Side-chain changes in a minibinder against a 4'-phosphopantetheinyl transferase

The target was a 4'-phosphopantetheinyl transferase superfamily protein from Chloroflexota.

Target sequence: MIHWLTQTAAAHPDLVLGLSPAGLLTAAEEARFVALHTDKRRRDWLLGRWTAKHLLQQVIAGKIGIPPSLQTITIHNQLNGAPVARYLHPEEETPSPIPDQFTLSISHAGEYAFCALVEQPDWPMGADIEQITPRAAAFVSDYFTPPEQELLRQSPPPFYDMMVTAMWSAKEATLKALQLGLTVDTRAVTCLIAPVHNYPRTWTPFTVELDEGLLVGRLPAHLAAKSNFHRGVLRTALTGWWQMIPGYVLTIVAAPQMGTNSAAVAQ

Starting binder: GRKKFERAGYEVAYEHEDPIDDMNSEDRAKGYALFFKFYKKYKETGGDGDNDELLKEFRKELRKALEDLIKKIQKEKQ

The two are predicted to dock like this:
Amino acid sequence: MIHWLTQTAAAHPDLVLGLSPAGLLTAAEEARFVALHTDKRRRDWLLGRWTAKHLLQQVIAGKIGIPPSLQTITIHNQLNGAPVARYLHPEEETPSPIPDQFTLSISHAGEYAFCALVEQPDWPMGADIEQITPRAAAFVSDYFTPPEQELLRQSPPPFYDMMVTAMWSAKEATLKALQLGLTVDTRAVTCLIAPVHNYPRTWTPFTVELDEGLLVGRLPAHLAAKSNFHRGVLRTALTGWWQMIPGYVLTIVAAPQMGTNSAAVAQ
Amino acid sequence: GRKKFERAGYEVAYEHEDPIDDMNSEDRAKGYALFFKFYKKYKETGGDGDNDELLKEFRKELRKALEDLIKKIQKEKQ
């Protein structure tokens, strides 16, 4: 199960002011916060931490019936920049159904932070939010694959900019799931989002294809073990979902859960 | 080797993340292409081992190139 949450700074008055809400950050996290150089960086970082910790709090509360203190939830960044969430179990939760580490993805666009969470450590998963805007034709021709470009040509004109945005967001989410975003051509990833006749307001699945030639030896070990390339592509390692909120697209890409052939995104 | 280059690339990317927050998708795509070009060059020059001097040289060049890209993008938006 993939859990998710979006929020704006309106969630708390201190976030609007760029101030850390009481009880949000641990001492170590506070030290990182005060080291950020600009007001925009501080506001975005705080909103991301607020959103991620409240998402964890909601998921944990759903399992044990009470919300844990946000001080028992910590988020740190790996060397590659990816966030990791940890939960410190109180002693009275013995035995606990809650793992002590979670896979987390955080993304920002406009006024929003968007977070996605898996109740398992080190799970291939990426989340992305993008503002719907027009893009130049060169953006599509230079950074999208031929199958993606064909789907975009099939899009009805009112939905074209949303579809370009959705496919790009899906490619970014895929690169995050693979943790390869700086060392591969973005055309190593093909996100097959079907043309639509309305604005999707619920999670809509799409297929992710991975190029064998550009990604040989580069996949995470548990995805490589499930590799079943056909005509130089892999289609079964990752699944994507997308939807629209006013002005923005949300995407999530993840590996199927262990013991199932599919992942599911929570409503 | 490869891990050291990837770590250097992520450190450079996070160093400039706030200026990148104003980047649209087109400008971020240029950033990805820039990092991929430098990765290819690093590998082709024999940078897959523990050659710290070669890595130091490519880290310096990569930082400079990314800083130049960010400045160019910011100037074009003013």

None of these binders was made or assayed; all structures and binding effects are predictions.

Trial 1. With the starting binder as the baseline, changing glutamate 17 to glutamine and alanine 29 to valine came out behind in the prediction. Glu17, on helix 1, had no steady contact, whereas Ala29, on helix 2, nestled against the target's Phe139, Tyr143 and Trp168. The variant could not be placed reliably. Valine may have crowded those rings, but the two changes were not separated.

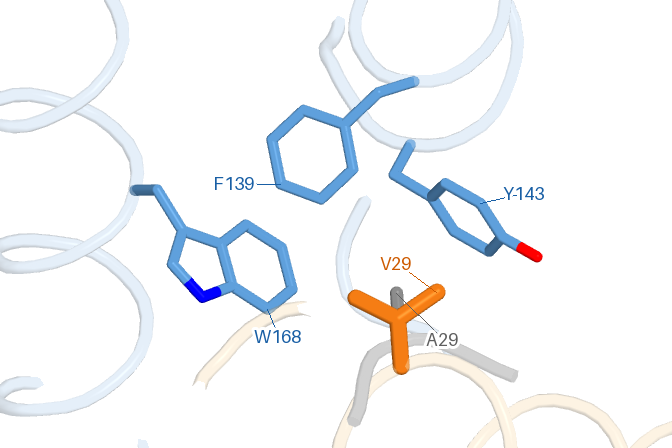
Alanine 29 to valine near target Phe139, Tyr143 and Trp168, with the old side chain gray, the new one orange and target residues blue. Throughout, dashed lines are the polar contacts of just the one model drawn; a bond that most other predictions lack is treated as absent in the text.

Trial 2. Changing phenylalanine 36 to lysine was disfavored by the calculation. This helix 2 ring had rested on the target's Thr183, Val184 and Asp185. No dependable binding arrangement emerged with lysine, suggesting that a flexible, charged chain could not replace the ring, even near an aspartate.

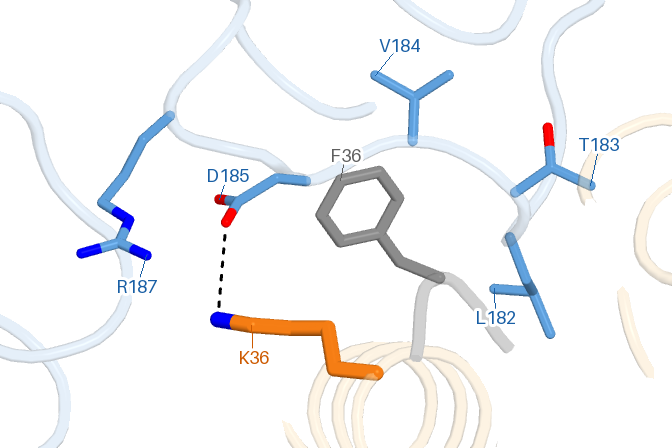
Phenylalanine 36 to lysine beside target Thr183, Val184 and Asp185.

Trial 3. A variant combining aspartate 22 to serine with arginine 28 to lysine was predicted to bind more weakly. Asp22, on helix 1, had only grazed target Lys40, while Arg28, on helix 2, formed salt bridges with target Glu130 and Glu172. Lysine's shorter reach may have mattered, but the variant's placement was uncertain and neither change was isolated.

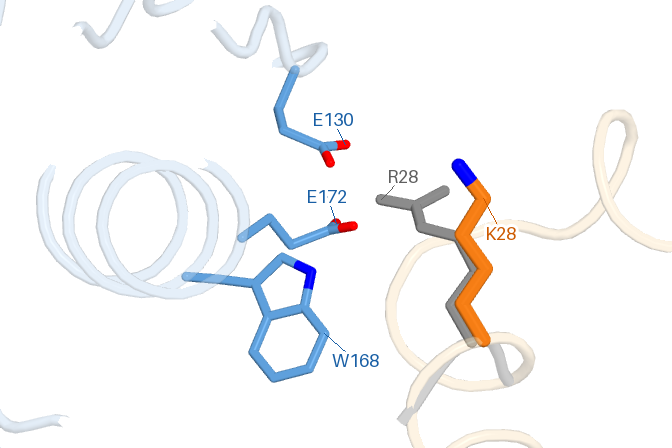
Arginine 28 to lysine with target Glu130, Trp168 and Glu172.

Trial 4. The single change of arginine 28 to asparagine came out far behind in the prediction. No convincing complex was found. Short, neutral asparagine could not form salt bridges with the target's Glu130 and Glu172, which probably left that acidic patch without a countercharge.

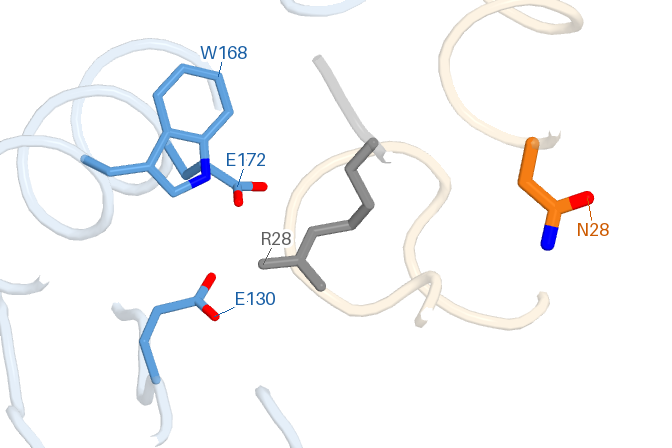
Arginine 28 to asparagine, overlaid on the baseline's pose, with target Glu130, Trp168 and Glu172.

Trial 5. Together, tyrosine 10 to alanine, arginine 28 to isoleucine and alanine 29 to glycine were disfavored by the calculation. They removed a helix 1 ring lying against target Asn80 and Leu182, the charge facing the target's glutamates, and the methyl group in its aromatic cluster. Any of these losses could have contributed, and the variant had no reliable pose.

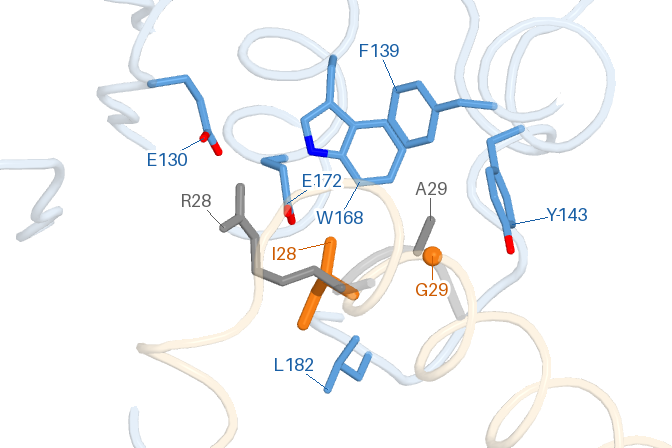
Arginine 28 to isoleucine and alanine 29 to glycine among target Glu130, Phe139, Tyr143, Trp168 and Glu172.

Trial 6. With arginine 7 changed to valine, the binder was predicted to bind far more tightly and became the baseline. Arg7, on helix 1, had merely brushed target Leu79, whereas valine packed against it, a natural hydrophobic pairing. Binder Glu17 gained salt bridges to target Arg32 and Arg41, and binder Tyr14 a hydrogen bond to Arg32, so the benefit may have been spread along the helix. Binder Arg28 lost its bridge to target Glu130, which was apparently dispensable.

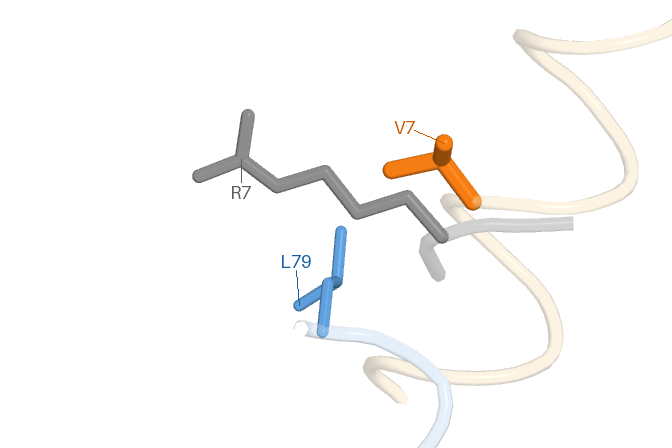
Arginine 7 to valine next to target Leu79.

Trial 7. Changing tyrosine 10 to asparagine and phenylalanine 36 to tyrosine put the design far ahead in the prediction, and both changes were kept. The smaller Asn10 stayed against target Asn80 but gave up Leu182. Tyr36 preserved the ring's contact with target Val184 and Asp185 and added Thr183. Binder Tyr32 gained packing against target Leu182 and Val184, while the losses included binder Val7's contact with target Leu79. Helix 2 may have seated better, though neither change could be credited alone.

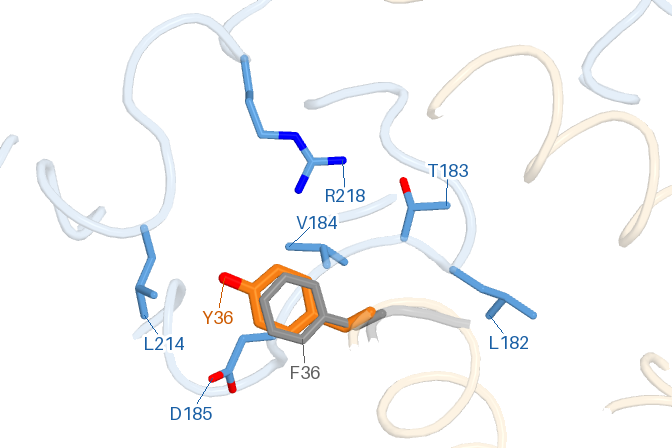
Phenylalanine 36 to tyrosine beside target Thr183, Val184 and Asp185.

Trial 8. The combination of valine 7 to arginine, threonine 45 to leucine and glycine 46 to alanine was favored by the calculation and became the baseline. Val7 no longer had a steady contact to lose, and the restored arginine only skimmed target Leu79. Binder Asn10 and Glu11 now met Leu79, and binder Tyr14 traded target Gly81 for Asn77. Positions 45 and 46 made no steady target contact before or after. Leucine and alanine, both good helix formers, may have stabilized helix 2, but their effect was not isolated.

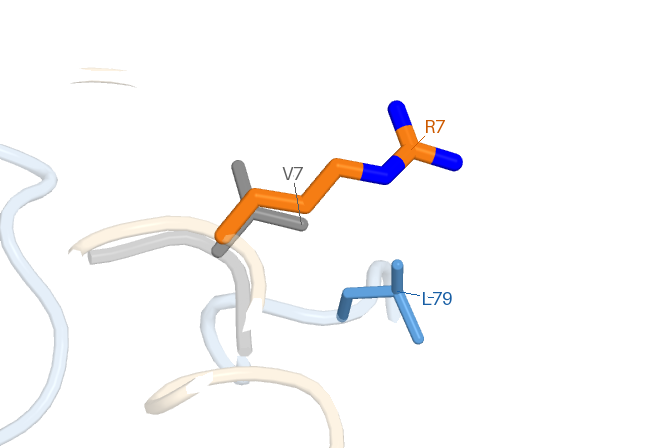
Valine 7 to arginine next to target Leu79.

Trial 9. Changing arginine 2 to leucine, aspartate 18 to glutamate and arginine 28 to lysine gave weaker predicted binding. Near the start of helix 1, leucine forfeited Arg2's hydrogen bonds to the backbone of target Val216 and Gly217. Farther along, Glu18 exchanged aspartate's salt bridges with target Arg32 and Arg41 for hydrogen bonds to His37 and Thr38. Lys28 still paired with target Glu172. The lost polar contacts were a plausible cause, although each change's share was unknown.

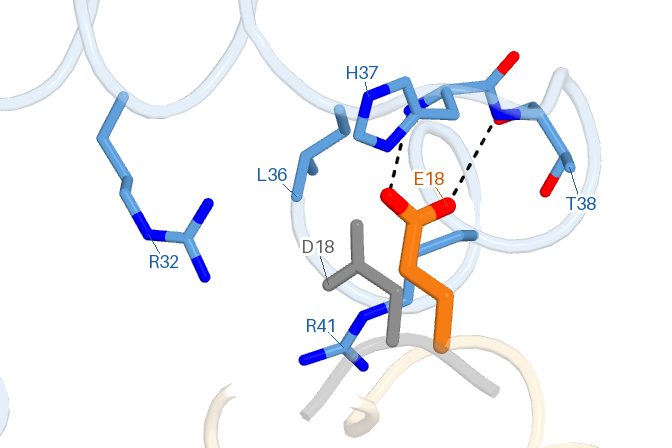
Aspartate 18 to glutamate among target Arg32, His37, Thr38 and Arg41.

Trial 10. Glutamate 6 to serine was strongly disfavored by the calculation. On helix 1, Glu6 had formed a salt bridge with target Arg218, and serine offered only a hydrogen bond. Binder Asn10 and Tyr14 also came away from target Leu79, suggesting that the charge pair helped position the helix.

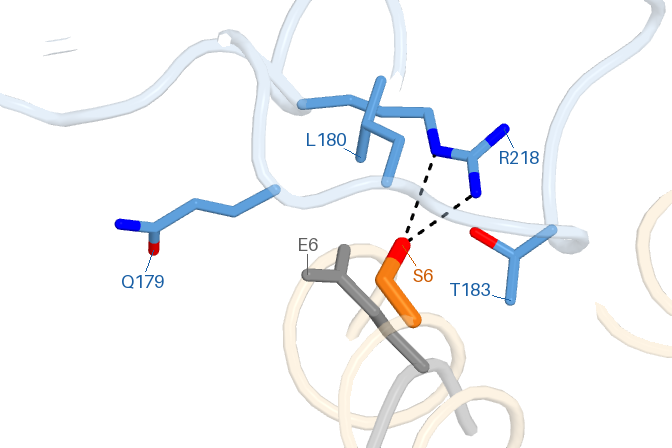
Glutamate 6 to serine with target Gln179, Leu180, Thr183 and Arg218.

Trial 11. Changing asparagine 10 to methionine left the prediction about level, and the baseline stood. The longer, nonpolar chain retained target Leu79 and Asn80 and also reached Leu180, while binder Tyr32 lost touch with target Val184. The extra reach brought no evident net benefit.

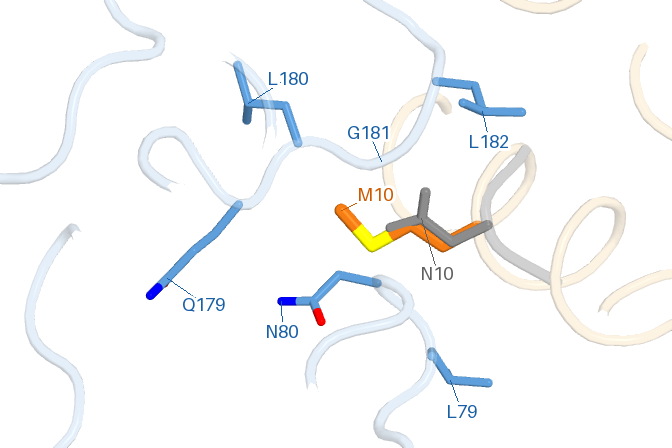
Asparagine 10 to methionine near target Leu79, Asn80 and Leu180.

Trial 12. With tyrosine 14 changed to glutamine, predicted binding was essentially unchanged, and the change was not kept. The helix 1 ring had lain along target Asn77, Gln78 and Leu79, whereas glutamine met only Leu79. The ring's broader coverage seemed to add little.

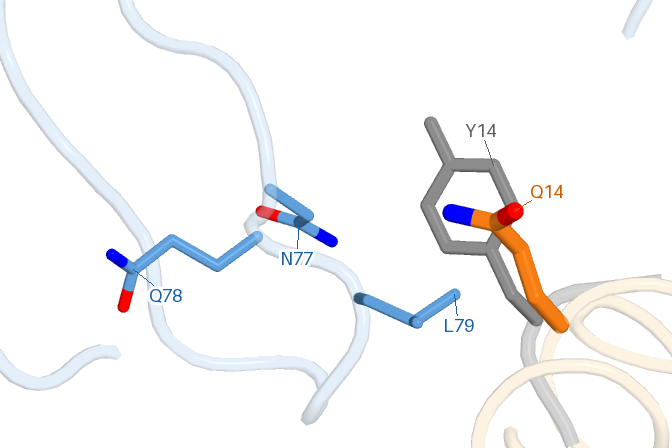
Tyrosine 14 to glutamine alongside target Asn77, Gln78 and Leu79.

Trial 13. Lysine 30 to tryptophan came out far behind in the prediction. Old and new side chains alike made only glancing contact from helix 2 to target Tyr143, so the local contacts did not explain the result. Binder Asn10 lost target Leu79, and binder Tyr14 shifted from target Gln78 and Leu79 to Asn80 and Gly81, hinting at an indirect disturbance.

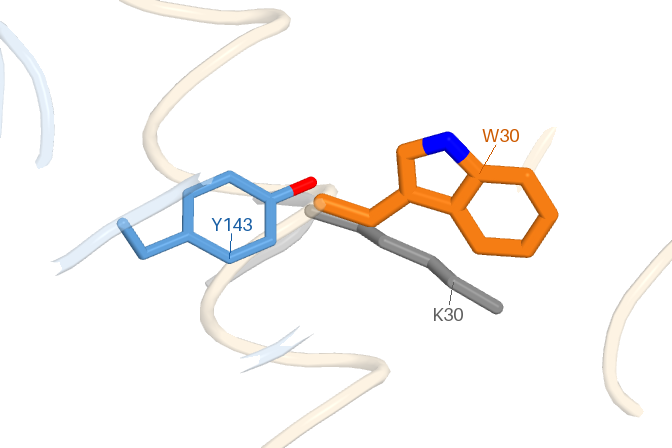
Lysine 30 to tryptophan near target Tyr143.

Trial 14. A design carrying alanine 13 to phenylalanine and alanine 29 to glutamate was predicted to bind far more weakly. Ala13, on helix 1, had sat at the edge of target Leu182, and Ala29 against target Phe139, Tyr143 and Trp168. The variant's placement was unreliable. Burying a charge among those rings would probably be costly, though bulk at position 13 could also have interfered.

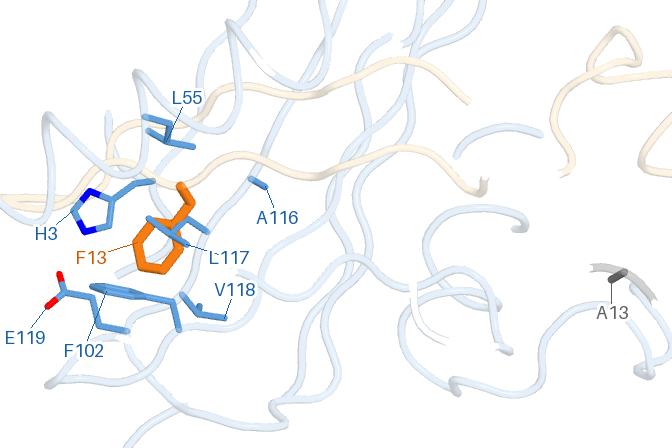
Alanine 13 to phenylalanine, overlaid on the baseline's pose, with target residues including His3, Leu55, Phe102 and Leu117.

The best design was that of trial 8, which came out far ahead of the start in the prediction and had a confidently modelled interface. Its net changes were tyrosine 10 to asparagine, phenylalanine 36 to tyrosine, threonine 45 to leucine and glycine 46 to alanine.

Final binder: GRKKFERAGNEVAYEHEDPIDDMNSEDRAKGYALFYKFYKKYKELAGDGDNDELLKEFRKELRKALEDLIKKIQKEKQ

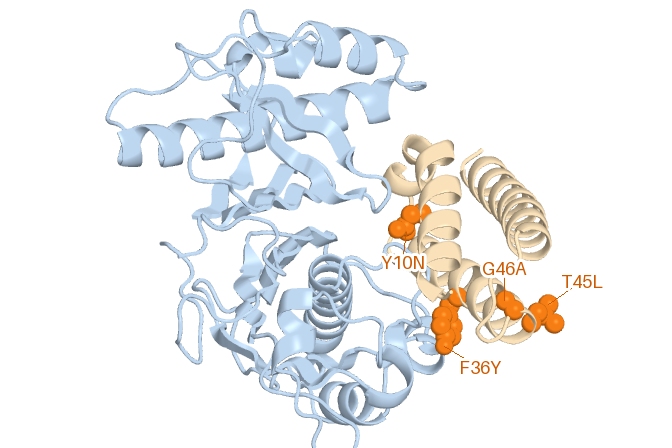
The final complex, with the target pale blue, the binder pale orange and side chains differing from the start as orange spheres.

On binder helix 2, the predictions favored a long, positive side chain at position 28 facing target Glu172, and an aromatic ring at 36 against target Thr183, Val184 and Asp185. Alanine appeared to suit position 29, against target Phe139, Tyr143 and Trp168, although its replacements always came with other changes. Binder Tyr32, never varied, packed broadly across this surface and hydrogen-bonded to target Glu172.

On helix 1, the predictions favored glutamate at position 6 opposite target Arg218. With less direct support, they also favored binder Arg2 against the target's backbone, and binder Glu17 and Asp18 facing target Arg32 and Arg41. Near target Leu79 there was more latitude, with asparagine or methionine serving at binder position 10 and tyrosine or glutamine at 14. The clearest changes to avoid, by these calculations, were short, neutral side chains at 6 or 28, lysine at 36 and tryptophan at 30.